Target, a TIGR01244 family phosphatase from Oceanospirillales: MKYQALSPRYAVAPQIEPQDVTTIKSDGFSIVICNRPDGEVDGQPSADSIRAACEEAGLTFEFCPMTGPNADPADVARLRELLQGESKIFAYCRTGNRSSVFYQLAQE

Starting antibody Fv, numbered sequentially along each chain: VH: QVQLVQSGSELKKPGASVKVSCKASGYTFTSGQMHWVRQAPGQGLEWMGWINTRTGEPTYADDFKGRFVFSLDTSVSTAYLQISSLKAEDTAVYYCARISNRVLTFAYWGQGTLVTVSS VL: DIVMTQSPLSLPVTPGEPASISCKSSQSDSGDFLGVSLLAWYLQKPGQSPQLLIYWASNRFSGVPDRFSGSGSGTDFTLKISRVEAEDVGVYYCKQGVLQTAFGQGTKLEIK

This is the structural model for those sequences.
């Protein structure tokens, strides 16, 4: 599983599978964010399947779906709040691009 | 109102170091990011990477991993590009640039700093 | 990763005539943003820093004259100048991406 750190506490990745959550935990992440709406392609793991894996592993899961380069203002405010803390955040979507924009939107 | 003001031109010998500054005003400096872009004489723009101005963490484009170091002094709202072990091919204009969230691209540019490396 | 290819690289134009510049991306980003491409166009006038002209493929930035227009989607994009003026001389760059990004090689527009 490959991901890119945008800061010491925020990394972005393409779509993950439920079994990737144990690696994410072992790499020190405690929060997983999904920026991908369900049902974009056949065979896409549901956000709920990732949420269930996160809960089993003791990670916090946040569902912040984005369809364009915009995000729900409440989701952006939530990310700003999380970035004030010490937790490491792993954000994913189809390619990582929406998760990168999400991080950028939280910077202002 | 947003302004990025860079330090003046530099003339250096091979093997020396240079530190280019980019002072920001008209916005909250620690709100996100500062990008660096290189332009060699007669050549196009090359994206070098960016630094997170809140955390100080840099990200470098593949061709700029090594002798190029991004840093900050948040007390004076300034980003820095340091180039060590200067080579003749480092001769270029170096720009700082900032993303605007309204457009999600570089809306603001510094005036550029010419670094000349000559023996 | 992303490679942006512009054509032509040199564009001599008679004042008052139209100009067209092509930009092709090695990767579409429109599948990530509901058909929107984060494709920008910049003009670098002689002796100046680059300035933003077009964002999201087709939106003019504040203060940009309406003779400039952008179009395209997927991997193929076009910048058009309906009637070239002397002040339009410079190098035009396309760019795709936000925190991971790449510029095209540039198109030098000259008055012939």
């Amino acid at each position: 599983m490959k991901y890119q750190a945008l800061s010491p506490r925020y990394a972005v990745a393409p779509q993950i599978e439920p079994q990737d959550v144990t690696t994410i935990k072992s790499d020190g992440f405690s929060i997983v964010i999904c920026n991908r709406p369900d049902g974009e392609v056949d065979g896409q793991p549901s956000a709920d399947s990732i949420r269930a894996a996160c809960e089993e592993a003791g990670l916090t899961f946040e569902f912040c779906p984005m369809t364009g380069p915009n995000a729900d203002p409440a989701d952006v405010a939530r990310l700003r709040e999380l970035l004030q803390g010490e937790s490491k955040i792993f954000a994913y979507c189809r390619t990582g691009n929406r998760s990168s924009v999400f991080y950028q939107l939280a910077q202002e | 109102q947003v302004q990025l003001v860079q330090s003046g031109s530099e003339l250096k010998k091979p093997g020396a170091s240079v530190k280019v500054s980019c002072k920001a005003s008209g916005y909250t400096f620690t709100s996100g990011q500062m990008h660096w872009v290189r332009q060699a004489p007669g050549q196009g723009l090359e994206w070098m990477g960016w630094i997170n101005t809140r955390t100080g963490e840099p990200t470098y484009a593949d061709d700029f991993k090594g002798r190029f170091v991004f840093s900050l002094d948040t007390s004076v709202s300034t980003a820095y590009l340091q180039i060590s072990s200067l080579k003749a091919e480092d001769t270029a204009v170096y720009y700082c640039a900032r993303i605007s969230n309204r457009v999600l691209t570089f809306a603001y540019w510094g005036q550029g700093t010419l670094v000349t490396v000559s023996s | 990763d992303i490679v942006m290819t512009q054509s032509p690289l040199s564009l001599p134009v008679t004042p008052g005539e139209p100009a067209s510049i092509s930009c092709k991306s090695s990767q579409s980003d429109s599948g990530d943003f509901l058909g929107v491409s984060l494709l920008a166009w910049y003009l670098q006038k002689p002796g100046q820093s680059p300035q933003l002209l077009i964002y999201w493929a087709s939106n003019r930035f504040s203060g940009v004259p309406d003779r400039f227009s952008g179009s395209g989607s997927g991997t193929d994009f076009t910048l058009k100048i309906s009637r070239v003026e002397a002040e339009d001389v410079g190098v035009y760059y396309c760019k795709q991406g936000v925190l991971q990004t790449a510029f095209g090689q540039g198109t030098k527009l000259e008055i012939k």

All structures and binding effects were computed rather than measured.

## Round 1

The prediction for light-chain p.Phe33Leu/p.Leu34Glu/p.Leu99Glu was, in short, far worse than for the starting design, which remained the template. The variant could not be placed reliably on the target. In the template, light-chain Phe33 lay against target Gly68, Pro69, Asn97, Arg98 and Val101, while light-chain Leu34 met target Thr67 and light-chain Leu99 met target Tyr103 and Gln104. Losing the ring and putting charges at packing positions may both have hurt.

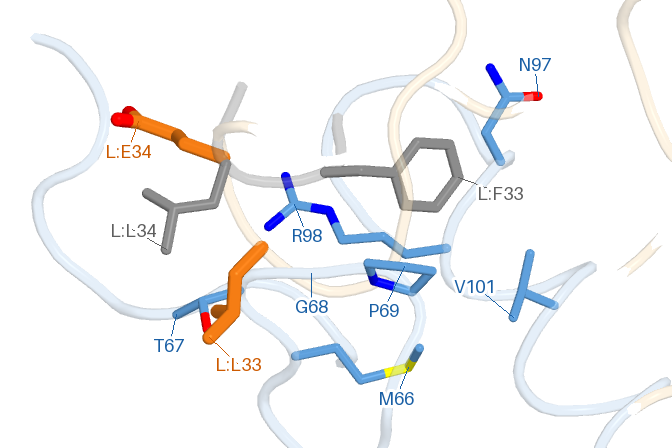
Light-chain p.Phe33Leu/p.Leu34Glu overlaid on the earlier pose near target Thr67, Pro69 and Arg98, with old side chains gray, new ones orange and target residues blue. These views use one predicted model apiece and draw its polar contacts as dashes; the discussion ignores those that don't recur across predictions.

## Round 2

Heavy-chain p.Asn52Trp with light-chain p.Asp32Ser/p.Leu38Ile brought a large predicted loss in complex formation, and the template stayed. No dependable pose emerged. Light-chain Asp32 had formed a salt bridge with target Arg94 and hydrogen bonds with target Thr95 and Asn97, a network that short, neutral serine probably could not sustain. The other mutations altered heavy-chain Asn52, hydrogen-bonded to target Tyr103, and light-chain Leu38, resting on target Pro69, so the cause was not isolated.

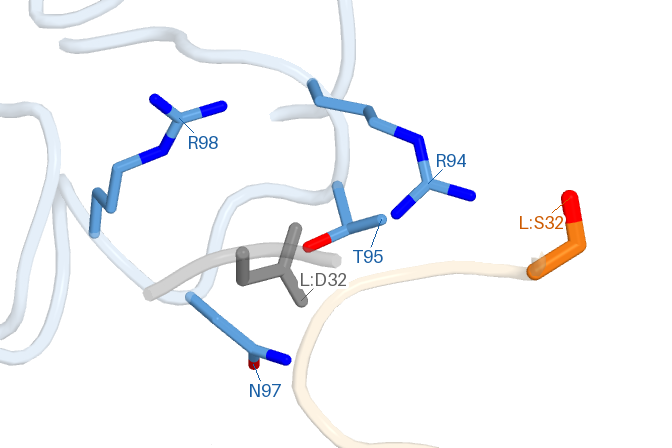
Light-chain p.Asp32Ser overlaid on the earlier pose beside target Arg94, Thr95, Asn97 and Arg98.

## Round 3

With heavy-chain p.Arg54Lys/p.Thr55Gln/p.Asn101Asp installed, the Fv was predicted to be a far inferior binder and was dropped. Its placement was uncertain. Heavy-chain Asn101 had hydrogen-bonded to target Gln104 and the Leu105 backbone while touching target Glu108. Aspartate lacks the amide's hydrogen-bond donor and might have repelled that glutamate. The other heavy-chain mutations kept the charge at position 54 and replaced a threonine that had no steady contact.

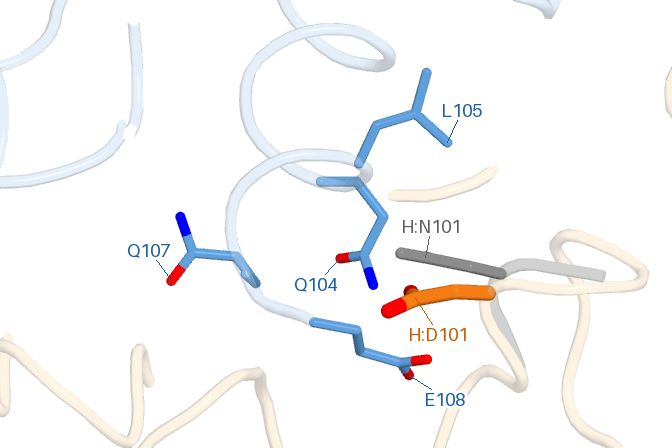
Heavy-chain p.Asn101Asp overlaid on the earlier pose near target Gln104, Leu105 and Glu108.

## Round 4

Predicted binding with heavy-chain p.Arg98Tyr held about level, and the template was retained. The arginine's salt bridge with target Glu108 gave way to a glancing contact, and heavy-chain Gln33 left target Gln104. Meanwhile, light-chain Val98 gained packing against target Ser100 and Val101. Either the bridge contributed little or the new packing made up for it.

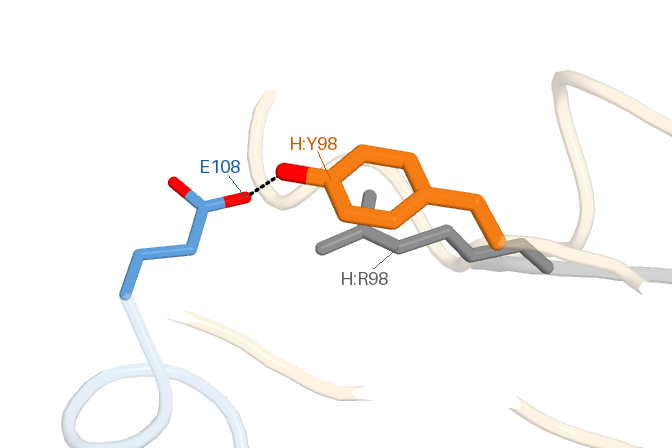
Heavy-chain p.Arg98Tyr beside target Glu108.

## Round 5

Summed up briefly, heavy-chain p.Gly32Asp/p.Leu104Ile with light-chain p.Asp32Ala was predicted to be far worse, and it was discarded. The model settled on no trustworthy pose. Alanine removed the light-chain carboxylate that had engaged target Arg94, Thr95 and Asn97. Adding an acid at heavy-chain Gly32, near target Gln107, or changing the branching of heavy-chain Leu104 against target Val101 could also have contributed.

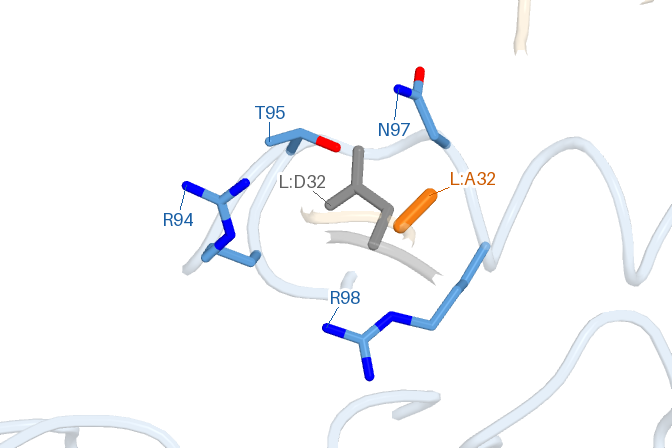
Light-chain p.Asp32Ala with target Arg94, Thr95, Asn97 and Arg98.

## Round 6

The computed consequence of heavy-chain p.Gln33Ala for complex formation was a gain, and this variant became the template. Glutamine had leaned on target Gln104, whereas alanine made no lasting contact. Elsewhere, heavy-chain Arg54 gained a hydrogen bond to the backbone of target Gln107. As the only mutation, alanine earned the credit, perhaps because removing a bulkier polar side chain let the neighbouring loops settle more comfortably.

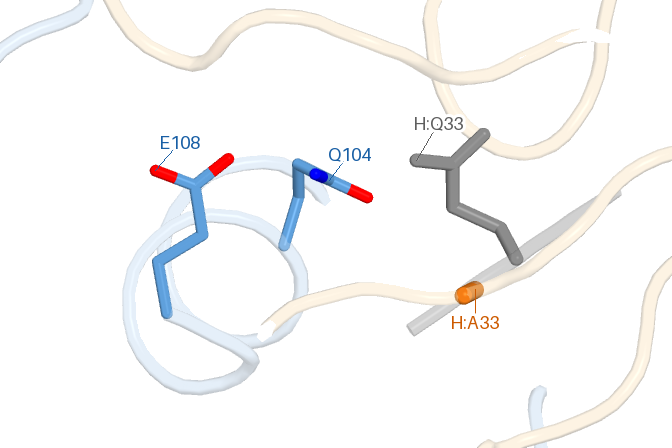
Heavy-chain p.Gln33Ala near target Gln104 and Glu108.

## Round 7

Carrying heavy-chain p.Arg98Lys and light-chain p.Phe33Tyr/p.Leu38Glu, the Fv was modelled as a much poorer binder and was not kept. It had no reliable pose. Tyrosine added a hydroxyl to the light-chain ring that sat against target Pro69 and Val101, and glutamate put a charge where leucine had touched the same proline. Either could have suited this nonpolar patch poorly. The heavy-chain lysine seemed less suspect, since that position had tolerated tyrosine.

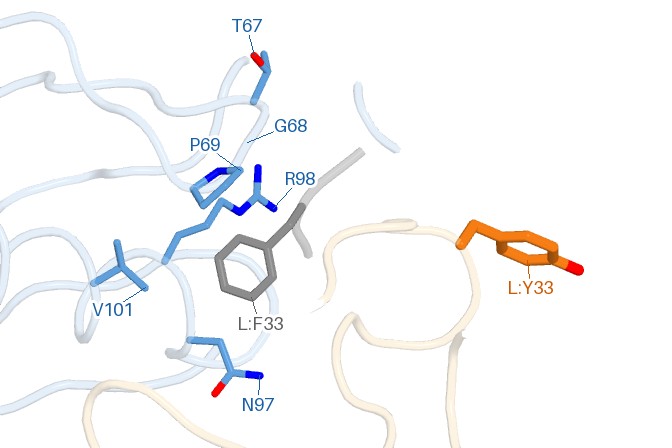
Light-chain p.Phe33Tyr overlaid on the earlier pose among target Gly68, Pro69, Arg98 and Val101.

## Round 8

Predicted binding with heavy-chain p.Asn52Glu and light-chain p.Gly31Glu/p.Gln100Phe improved, and all three mutations entered the template. Light-chain Phe100 gave up glutamine's hydrogen bond to target Gln4 but still covered target Gln4 and Leu6, where a ring plausibly suited the leucine. Heavy-chain Glu52 kept the hydrogen bond to target Tyr103 and added packing there, while losing a bond to target Gln107. Light-chain Glu31 only grazed target Arg94.

There were other apparent costs: heavy-chain Arg54 lost its bond to target Gln107 and approached the like charge of target Arg9, and light-chain Leu99 left target Tyr103. No single mutation could be credited.

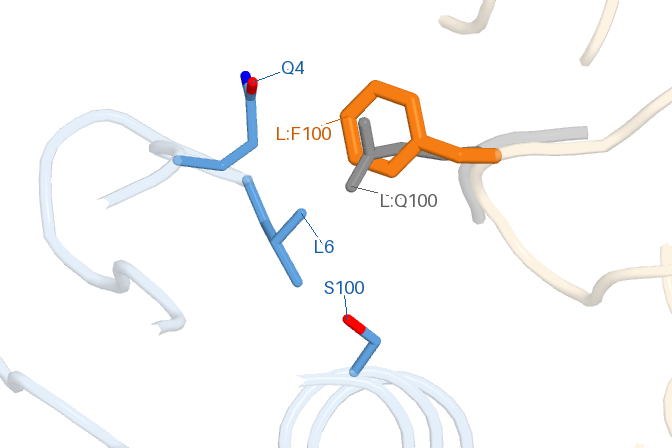
Light-chain p.Gln100Phe with target Gln4, Leu6 and Ser100.

## Round 9

The computed verdict on heavy-chain p.Gly32Leu/p.Arg54Val with light-chain p.Asp32Thr was far worse, so the template stood. The Fv adopted a different pose, with heavy-chain Leu32 against target Leu6 and neither heavy-chain Val54 nor light-chain Thr32 in steady contact. Losing the aspartate's network around target Arg94 may have released the original pose, although the heavy-chain mutations could also have driven the shift.

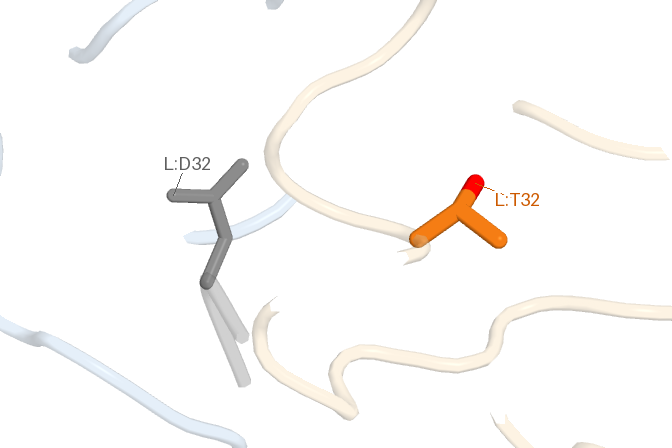
Light-chain p.Asp32Thr, with the old binder overlaid on the new pose and no target residue near enough to draw.

## Round 10

Heavy-chain p.Glu57Asp with light-chain p.Leu34Ser/p.Val36Ile produced a predicted gain in complex formation and became the template. Light-chain Ser34 preserved the main-chain hydrogen bond with target Thr67 and exchanged leucine's packing for a side-chain hydrogen bond to that residue's backbone. A small hydroxyl may have matched this loop edge better. Light-chain Ile36 still touched target Pro69 and heavy-chain Asp57 still touched target Pro8, and a better fit at either could have shared in the gain.

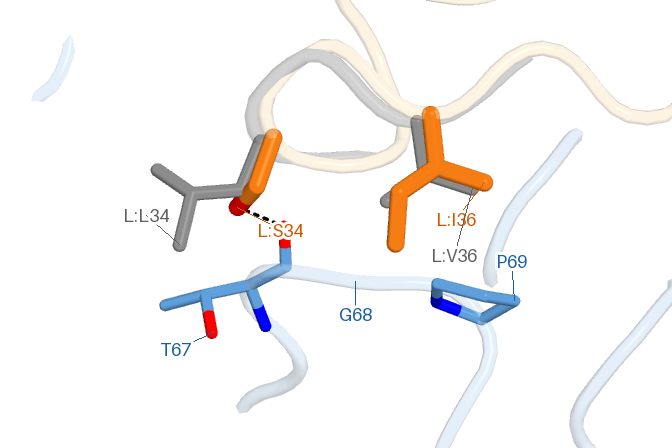
Light-chain p.Leu34Ser/p.Val36Ile along target Thr67, Gly68 and Pro69.

## Round 11

With heavy-chain p.Thr59Arg and light-chain p.Asp32Glu/p.Phe33Leu in place, the Fv was expected to be an inferior binder and was set aside. Light-chain Glu32 hydrogen-bonded to the backbone of target Arg94, Thr95 and Asn97 and kept the template's salt bridge with target Arg98, but lost the one with Arg94. Light-chain Leu33 retained only target Pro69 among the ring's partners, and light-chain Ser34 lost its main-chain bond to target Thr67. These losses apparently outweighed the new bonds, including one from heavy-chain Arg59 to the backbone of target Ala5.

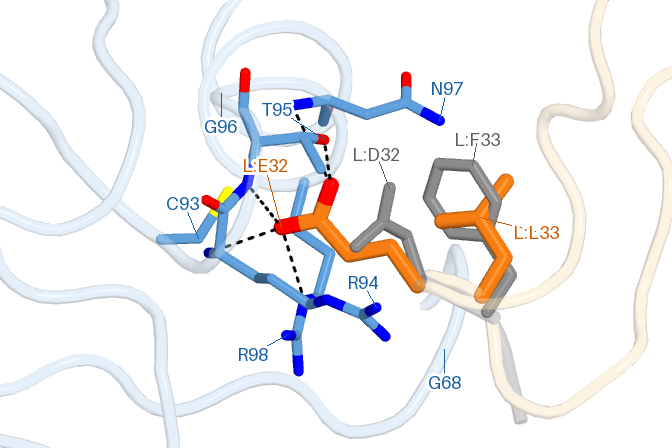
Light-chain p.Asp32Glu/p.Phe33Leu near target Gly68, Arg94, Thr95, Asn97 and Arg98.

## Round 12

Modelled binding with heavy-chain p.Arg54Leu/p.Leu104Arg and light-chain p.Ile36Phe worsened sharply, leaving the template unchanged. No convincing complex formed. Heavy-chain Leu104 had rested on target Val101, probably a poor partner for a long, charged arginine. Leucine at heavy-chain position 54 could not reproduce the template's hydrogen bond to the backbone of target Leu83, and light-chain Phe36 may have crowded target Pro69.

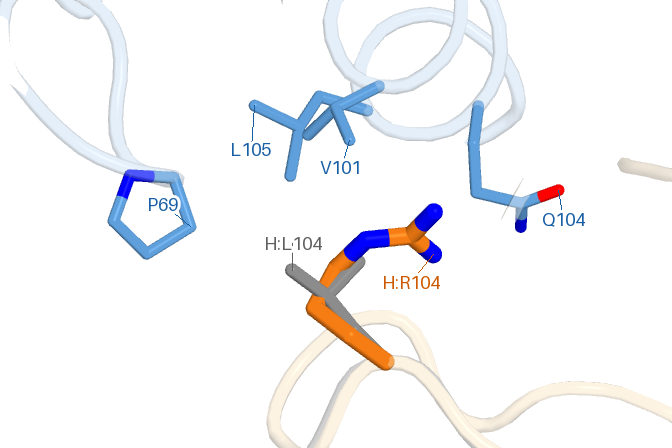
Heavy-chain p.Leu104Arg overlaid on the earlier pose near target Pro69, Val101 and Leu105.

## Round 13

Put simply, heavy-chain p.Gly32Phe/p.Asn101Phe/p.Leu104Arg was predicted to be far worse, and it was not adopted. The pose was unresolved. Phenylalanine could not supply the hydrogen bonds that heavy-chain Asn101 had made to target Gln104 and Leu105. Arginine again replaced the leucine facing target Val101, and a ring replaced the glycine near target Gln107, so crowding along this helix was also plausible.

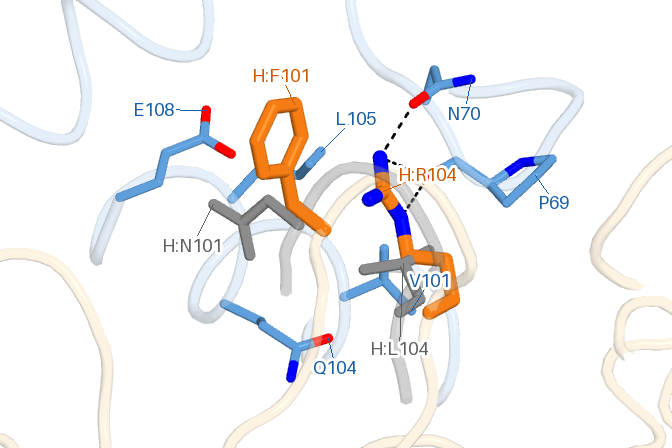
Heavy-chain p.Asn101Phe/p.Leu104Arg with target Val101, Gln104, Leu105 and Glu108.

## Round 14

Heavy-chain p.Ser31Arg/p.Glu52Gln/p.Ser100Ala made little predicted difference to complex formation, and the template stayed. Heavy-chain Arg31 gained a hydrogen bond to the backbone of target Glu108 but approached positively charged target Arg80. Heavy-chain Gln52 engaged target Gln107 as well as Tyr103, while heavy-chain Ala100 merely brushed target Glu108. Heavy-chain Asn101 lost its packing against target Gln104 and its bond to that backbone, so gains and losses seemed to cancel.

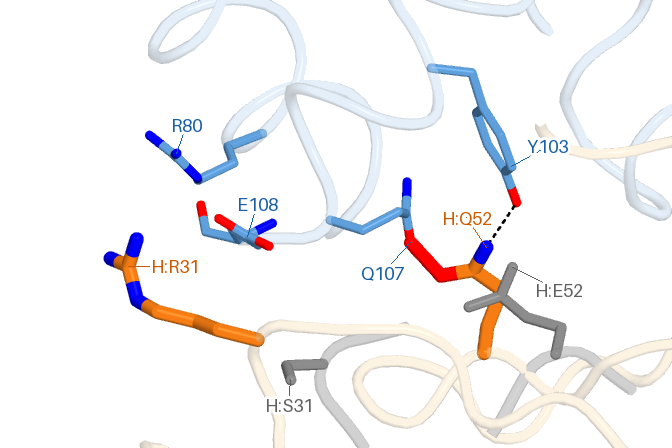
Heavy-chain p.Ser31Arg/p.Glu52Gln with target Arg80, Tyr103, Gln107 and Glu108.

## Round 15

With heavy-chain p.Gly32Tyr/p.Arg54Phe and light-chain p.Glu31Leu installed, the Fv was predicted to be a much weaker binder and was dropped. Heavy-chain Tyr32 pressed against target Glu108, which lost its salt bridge with heavy-chain Arg98, though round 4 suggested that bridge was dispensable. Heavy-chain Phe54 lacked arginine's bond to target Leu83. Light-chain Leu31 still touched target Arg94, but without the salt bridge that glutamate made in the current template. The polar losses may have added up.

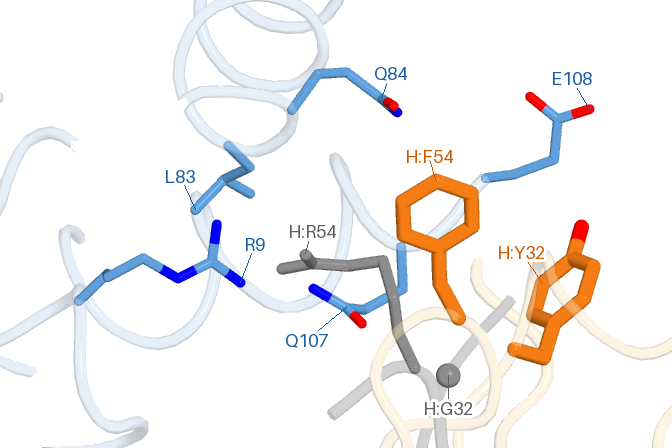
Heavy-chain p.Gly32Tyr/p.Arg54Phe near target Arg9, Leu83, Gln107 and Glu108.

## Final design

The best design came from round 10 and was predicted to bind far better than the start, with a confidently modelled interface. It carried heavy-chain p.Gln33Ala/p.Asn52Glu/p.Glu57Asp and light-chain p.Gly31Glu/p.Leu34Ser/p.Val36Ile/p.Gln100Phe.

Final sequence: VH: QVQLVQSGSELKKPGASVKVSCKASGYTFTSGAMHWVRQAPGQGLEWMGWIETRTGDPTYADDFKGRFVFSLDTSVSTAYLQISSLKAEDTAVYYCARISNRVLTFAYWGQGTLVTVSS VL: DIVMTQSPLSLPVTPGEPASISCKSSQSDSEDFSGISLLAWYLQKPGQSPQLLIYWASNRFSGVPDRFSGSGSGTDFTLKISRVEAEDVGVYYCKQGVLFTAFGQGTKLEIK

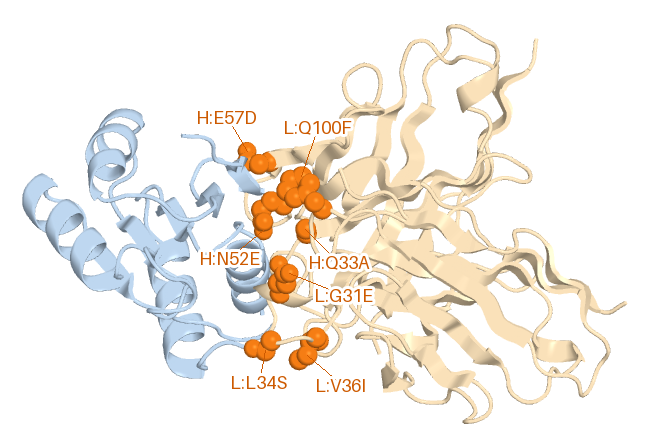
The final complex, with the target pale blue, the binder pale orange and side chains that differ from the start as orange spheres.

## What the predictions favored

On the light chain, the predictions favored acidic Glu31 and Asp32 facing target Arg94, with the aspartate also reaching target Thr95, Asn97 and Arg98. Nonpolar light-chain Phe33, Ile36, Leu38 and Trp56 surrounded target Pro69. Small, polar light-chain Ser34 paired with the backbone of target Thr67, and aromatic light-chain Phe100 covered target Gln4 and Leu6.

On the heavy chain, they favored the Asn101 amide for target Gln104 and Leu105, nonpolar Leu104 for target Val101, and a hydrogen-bonding side chain at position 52 for target Tyr103. Small heavy-chain Ala33 was the only improvement shown in isolation.

The predictions disfavored every variant that replaced light-chain Asp32 or Phe33, or heavy-chain Gly32, Arg54, Asn101 or Leu104, even though that arginine sat near a like charge. Those mutations always came with others, so individual blame remained an inference. The clearest things to avoid were removing the acid from light-chain position 32 and placing charge against target Pro69 or Val101.